User: The target is a UPF0033 domain-containing protein from Gammaproteobacteria.

Target sequence: MEELDTRHLLCPMPVIKLQKRMELLTPTDRIRVRATDPGVLHDIPAWCRIHGHQVMNVVELEEEILIDVEYGGADK

Starting antibody Fv, numbered sequentially along each chain: VH: QVQLVQSGAEVKKPGASVKVSCKAFGYTFKKHLIHWVRQAPGQGLEWVGWIFPGIGYTYYAQKFQGRVTMTRDTSISTAYMELSRLRSDDTAVYYCARLRVYDNGAFDSWGQGTMVTVSS VL: DIQMTQSPSSVSASVGDRVTIACQASQYVRDDLNWYQQRPGKAPQLLIYKASSLQSGVPSRFSGSGSGTDFTLTINSLQPEDFATYYCQQEVRGQTTFGGGTKLEIK

Model: Every structure and binding effect here is computed, not measured.

User: The first round makes heavy K31->F, heavy Y57->A and light V92->G, where the old residues touch target E60, P45 and T28, respectively. Is that a gain or a loss for binding?

Model: A large predicted loss, so the start remains the parent sequence. No reliable pose emerges. Trimming two packing side chains may contribute, but no single edit can be blamed.

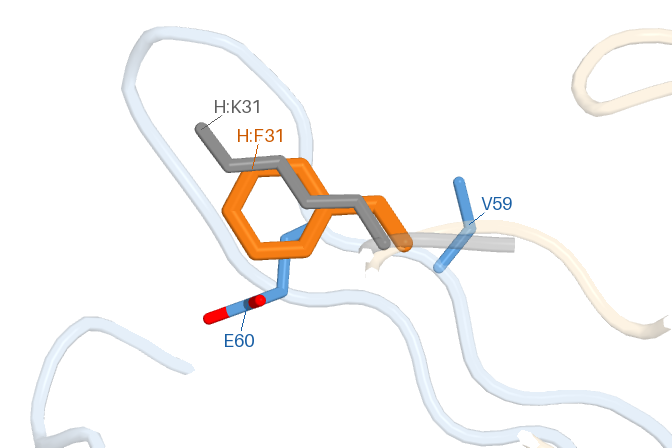
Heavy K31->F overlaid on the parent pose near target V59 and E60, with the old side chain gray, the new one orange and the target blue. These views use one predicted model apiece and draw its polar contacts as dashes; some don't hold up in repeat predictions, and the text doesn't count them.

User: Heavy K31 pairs backbones with target E60, and light E91 forms a salt bridge with target R30. How would heavy K31->H and light E91->V change the interaction?

Model: They are predicted to strengthen it greatly, and both enter the parent sequence. Heavy H31 adds a hydrogen bond to target E60's backbone. Light V91 loses the salt bridge but keeps a backbone bond to target R30, which now also bonds to heavy N104. The new bonds may outweigh the lost charge pair.

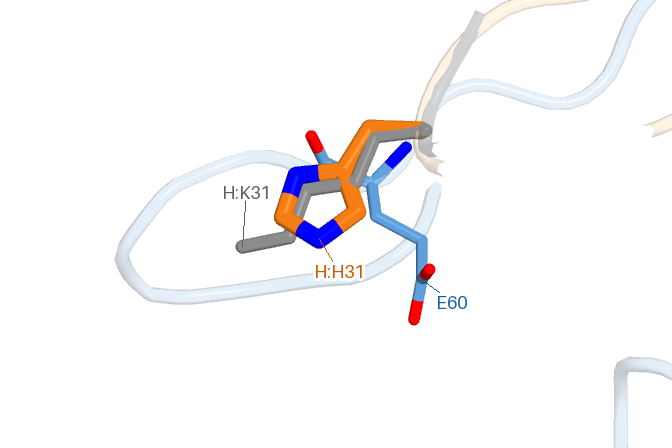
Heavy K31->H beside target E60.

User: Light V92 rests against target T28. Could light V92->G alone cost the binder some grip?

Model: Yes, the modelled grip loosens sharply. The glycine only grazes the target, and light R30 loses a salt bridge with target E70. In this parent sequence, valine may help position the light-chain loops.

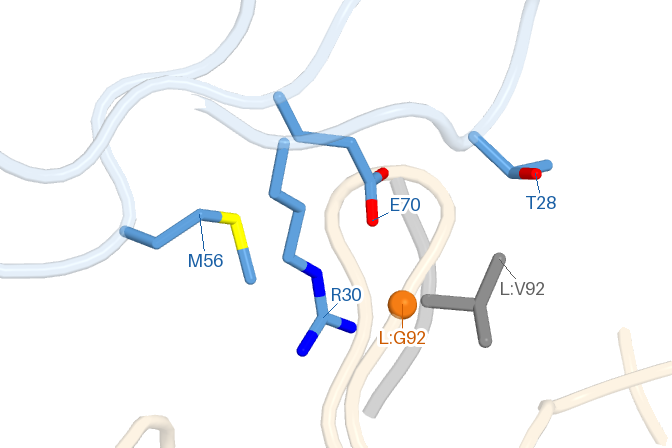
Light V92->G with target T28, R30, M56 and E70.

User: Heavy K30 brushes target E60, heavy H31 bonds to it, and heavy Y57 contacts target P45 and R49. What do heavy K30->T, H31->K and Y57->L do to affinity?

Model: They reduce predicted affinity. Packing against target P45 survives, but the hydrogen bond to target R49 and the extra one to E60 disappear, as do some contacts elsewhere. The cost may be spread among these losses.

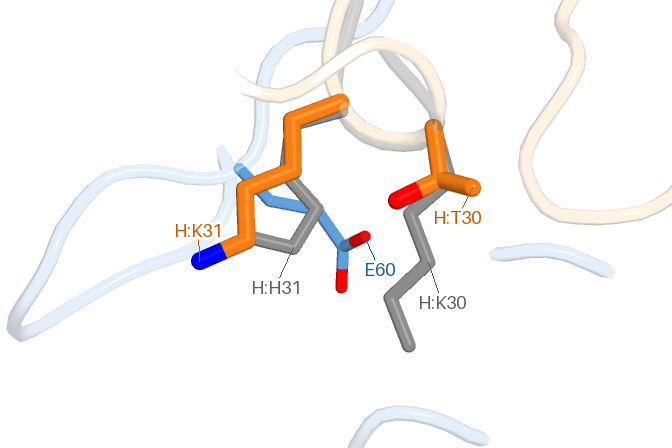
Heavy H31->K and K30->T beside target E60.

User: Heavy H32 skims target V58 and V59, heavy L33 meets target N57 and V58, and light V92 meets target T28. Should heavy H32->Y, heavy L33->Q and light V92->G go into affinity maturation?

Model: No; they seem to undermine predicted binding badly, leaving no dependable pose. The glycine edit is already costly alone in this parent sequence, so the heavy edits cannot be judged.

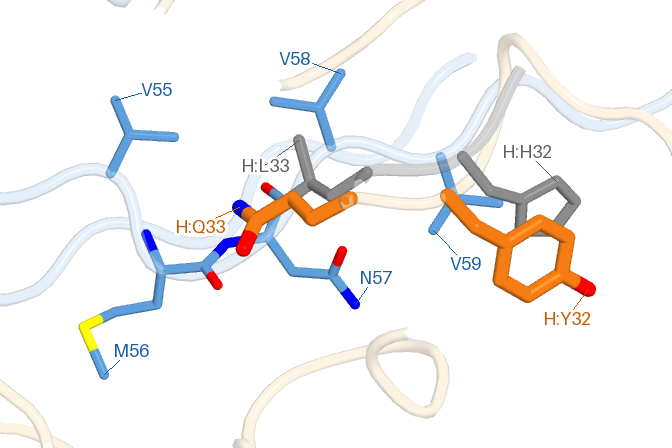
Heavy L33->Q and H32->Y overlaid on the parent pose along target V55 to V59.

User: Heavy H31 bonds to target E60, heavy N104 to target R30 and D68, and light R93's backbone to target E70. Would heavy H31->E, heavy N104->L and light R93->L be a gain or a loss?

Model: A large computed loss, with no trustworthy structure. Glutamate might repel target E60, and leucine cannot replace asparagine's side-chain hydrogen bonds.

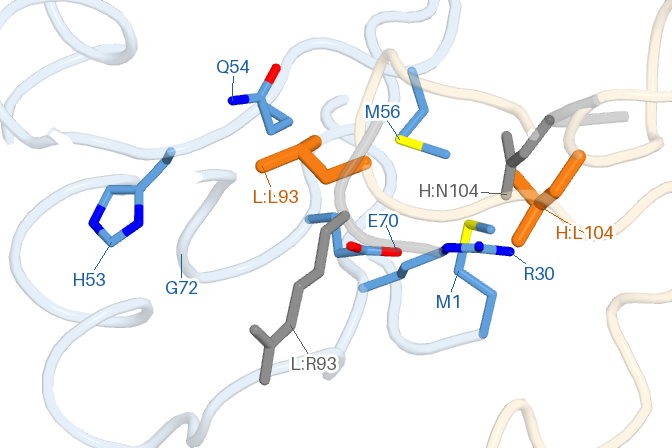
Heavy N104->L and light R93->L overlaid on the parent pose near target R30, M56 and E70.

User: Heavy Y57 contacts target P45 and R49, light V91's backbone bonds to target R30, and light V92 touches target T28. How would heavy Y57->L with light V91->N and V92->G change the interaction?

Model: They should strengthen it, by prediction, and all three join the parent sequence. Heavy L57 still covers target P45, light N91 keeps the backbone bond, and light R93 takes over packing against target T28. Glycine may be tolerable beside asparagine because the loop settles differently, though no edit is isolated.

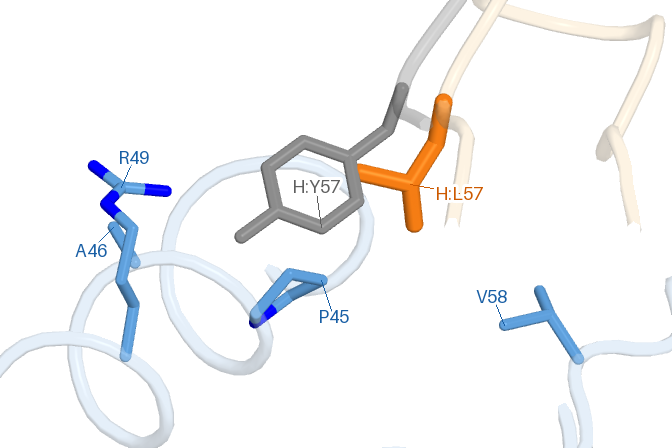
Heavy Y57->L with target P45, A46, R49 and V58.

User: Heavy L33 touches target N57, heavy F52 lies against target L41, V58 and E60, and light R30 sits near the like-charged target R30. Could heavy L33->I, heavy F52->L and light R30->D cost some grip?

Model: Yes, the predicted grip loosens greatly, and the pose becomes uncertain. Losing the aromatic ring over a hydrophobic patch is one possible cause.

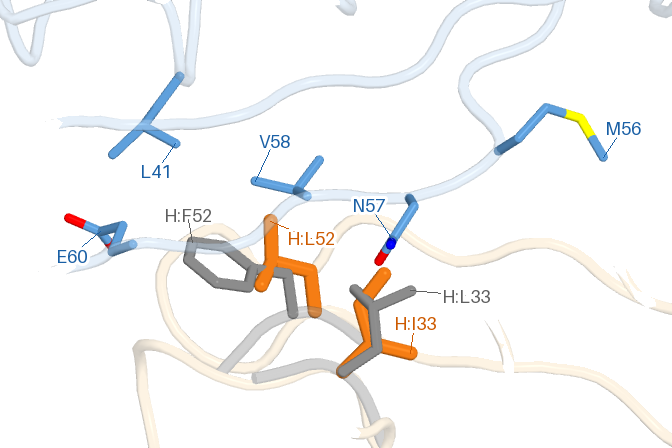
Heavy L33->I and F52->L near target L41, N57, V58 and E60.

User: Heavy L33, I55 and L57 touch target N57, H42 and P45, respectively. What do heavy L33->K, I55->N and L57->F do to affinity?

Model: They cut expected affinity steeply. No pose is convincing, but putting charged or polar groups at two nonpolar packing positions could be costly.

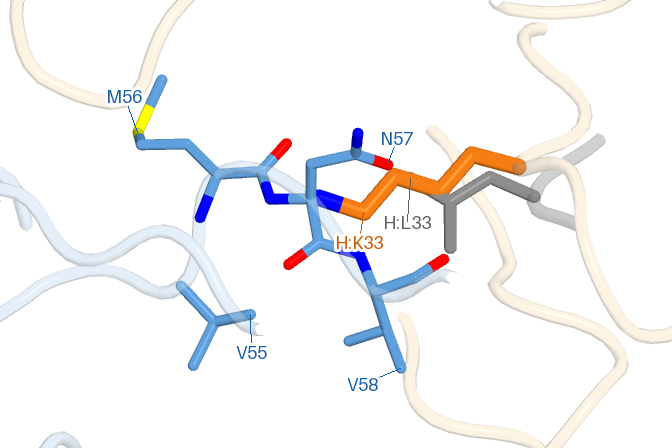
Heavy L33->K overlaid on the parent pose along target V55 to V58.

User: Heavy Y59 leans on target Q54. Does heavy Y59->R belong in affinity maturation?

Model: No; it seems to weaken modelled binding. Arginine adds a hydrogen bond to target Q54 and reaches M56, so the contacts do not explain the decline.

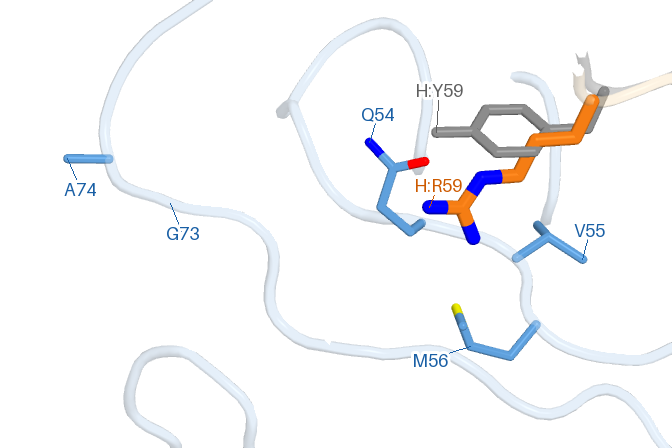
Heavy Y59->R near target Q54, V55 and M56.

User: Heavy I55 touches target H42, and light R93 touches target T28. Would heavy I55->L with light R93->H be a gain or a loss?

Model: Neither, as predicted, so the parent sequence stays. Leucine shifts to target L41, histidine keeps target T28, and heavy V101 picks up target L61. Comparable packing probably accounts for the tie.

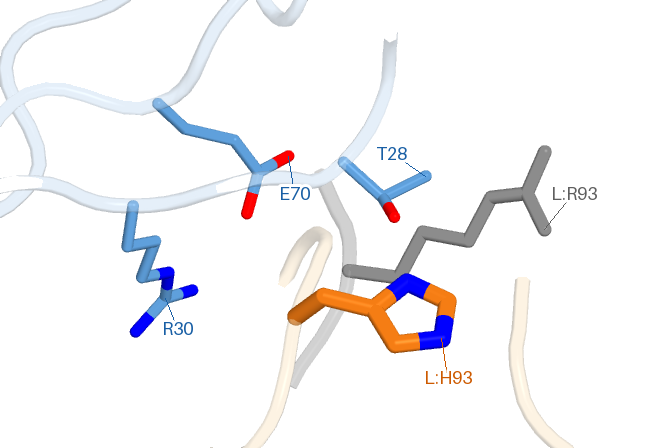
Light R93->H with target T28, R30 and E70.

User: Heavy H31 nestles against target E60 and pairs backbones with it. How would heavy H31->K alone change the interaction?

Model: It is predicted to strengthen it, and lysine returns to the parent sequence. The contacts are unchanged, though attraction to the acidic target E60 could help. This cautions against crediting histidine for the second round's gain.

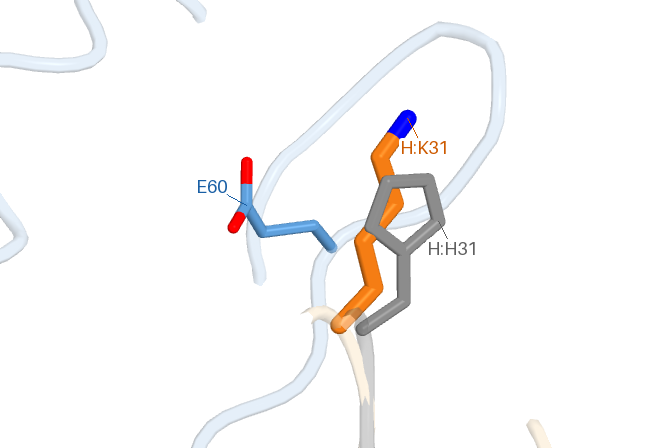
Heavy H31->K beside target E60.

User: Heavy F52 covers target L41, V58 and E60, and light R93 now hydrogen-bonds to target T28. Could heavy F52->L with light R93->Y cost some grip?

Model: Yes, the computed grip is far looser, with no settled pose. Leucine may cover the patch less well, or tyrosine may fit poorly near target T28.

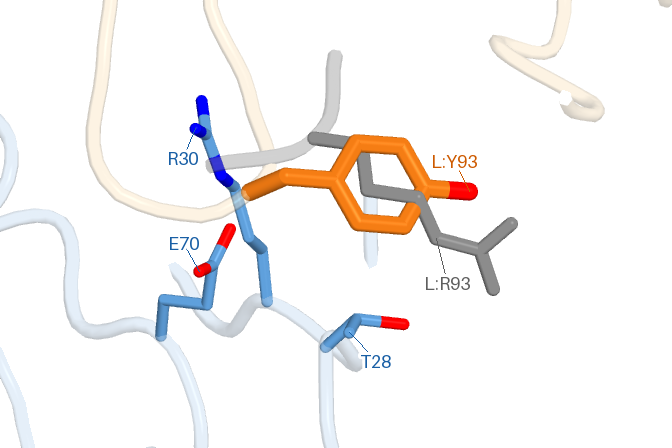
Light R93->Y overlaid on the parent pose near target T28, R30 and E70.

User: Heavy F52 covers that same patch, heavy N104 grazes target M1, R32 and D68, and light R30 faces target R30. What do heavy F52->L, heavy N104->Y and light R30->Q do to affinity?

Model: Predicted affinity falls sharply, and the binder cannot be placed reliably. Heavy F52->L recurs in such losses, which suggests the ring matters, but it never appears alone.

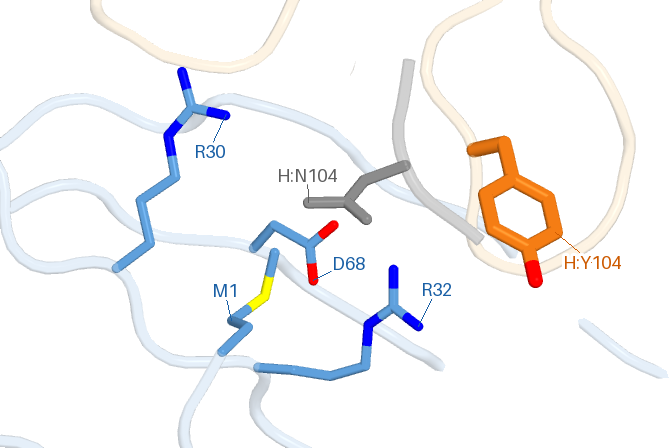
Heavy N104->Y with target M1, R30, R32 and D68.

User: Heavy Y59 rests on target Q54 and M56, and light R30 remains near target R30. Should heavy Y59->R with light R30->D go into affinity maturation?

Model: No; predicted binding suffers greatly. Heavy R59 bonds to target Q54, but light D30 finds no lasting contact despite its complementary charge. The drop exceeds that of heavy Y59->R alone, hinting that aspartate adds harm, although the parent sequences differ.

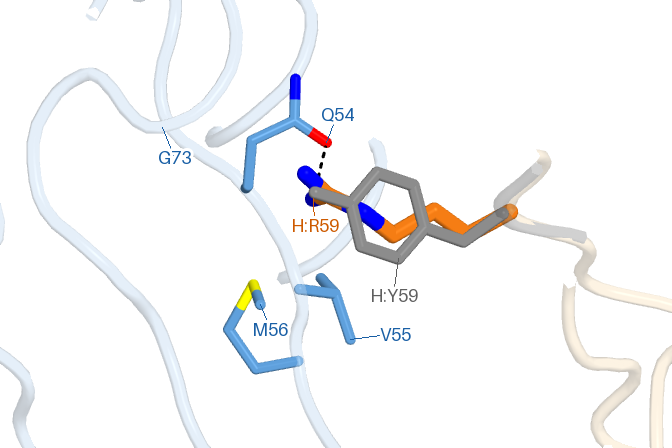
Heavy Y59->R with target Q54, V55, M56 and G73.

User: Which design ranks highest, and what does this target want?

Model: The best carries heavy Y57->L, light E91->N and light V92->G, and is predicted to bind far better than the start, in a confident pose.

Its sequence: VH: QVQLVQSGAEVKKPGASVKVSCKAFGYTFKKHLIHWVRQAPGQGLEWVGWIFPGIGLTYYAQKFQGRVTMTRDTSISTAYMELSRLRSDDTAVYYCARLRVYDNGAFDSWGQGTMVTVSS VL: DIQMTQSPSSVSASVGDRVTIACQASQYVRDDLNWYQQRPGKAPQLLIYKASSLQSGVPSRFSGSGSGTDFTLTINSLQPEDFATYYCQQNGRGQTTFGGGTKLEIK

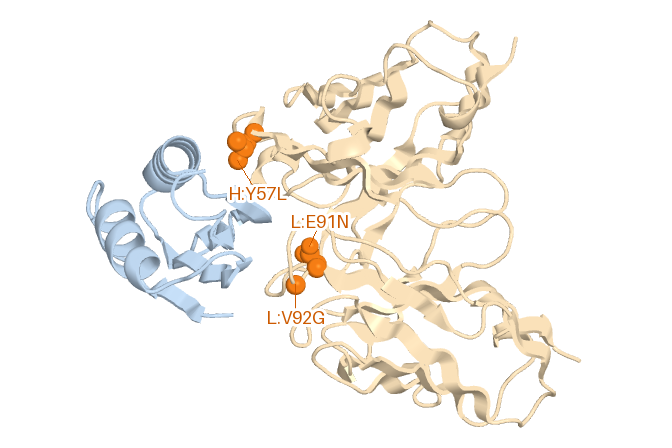
The final complex, with the target pale blue, the binder pale orange and side chains that differ from the start as orange spheres.

The predictions favor aromatic and nonpolar heavy-chain packing along the target strand from Q54 to E60, through heavy L33, W50, F52 and Y59. Heavy F52 and L57 also cover the target's helical L41 and P45. Beside target E60, lysine is preferred to histidine at heavy 31 in the final setting.

Backbone hydrogen bonds hold the rest: heavy Y102 to target R32, light N91 to target R30, and light G94 to target R30 and E70. Light R93 covers target T28, where histidine also appears tolerable.

The predictions disfavor arginine at heavy 59, and support glycine at light 92 only alongside light N91 and heavy L57. On the weaker evidence of combined edits, they also discourage shrinking heavy F52, making heavy L33 polar, enlarging heavy N104 or replacing light R30, despite its apparent charge clash.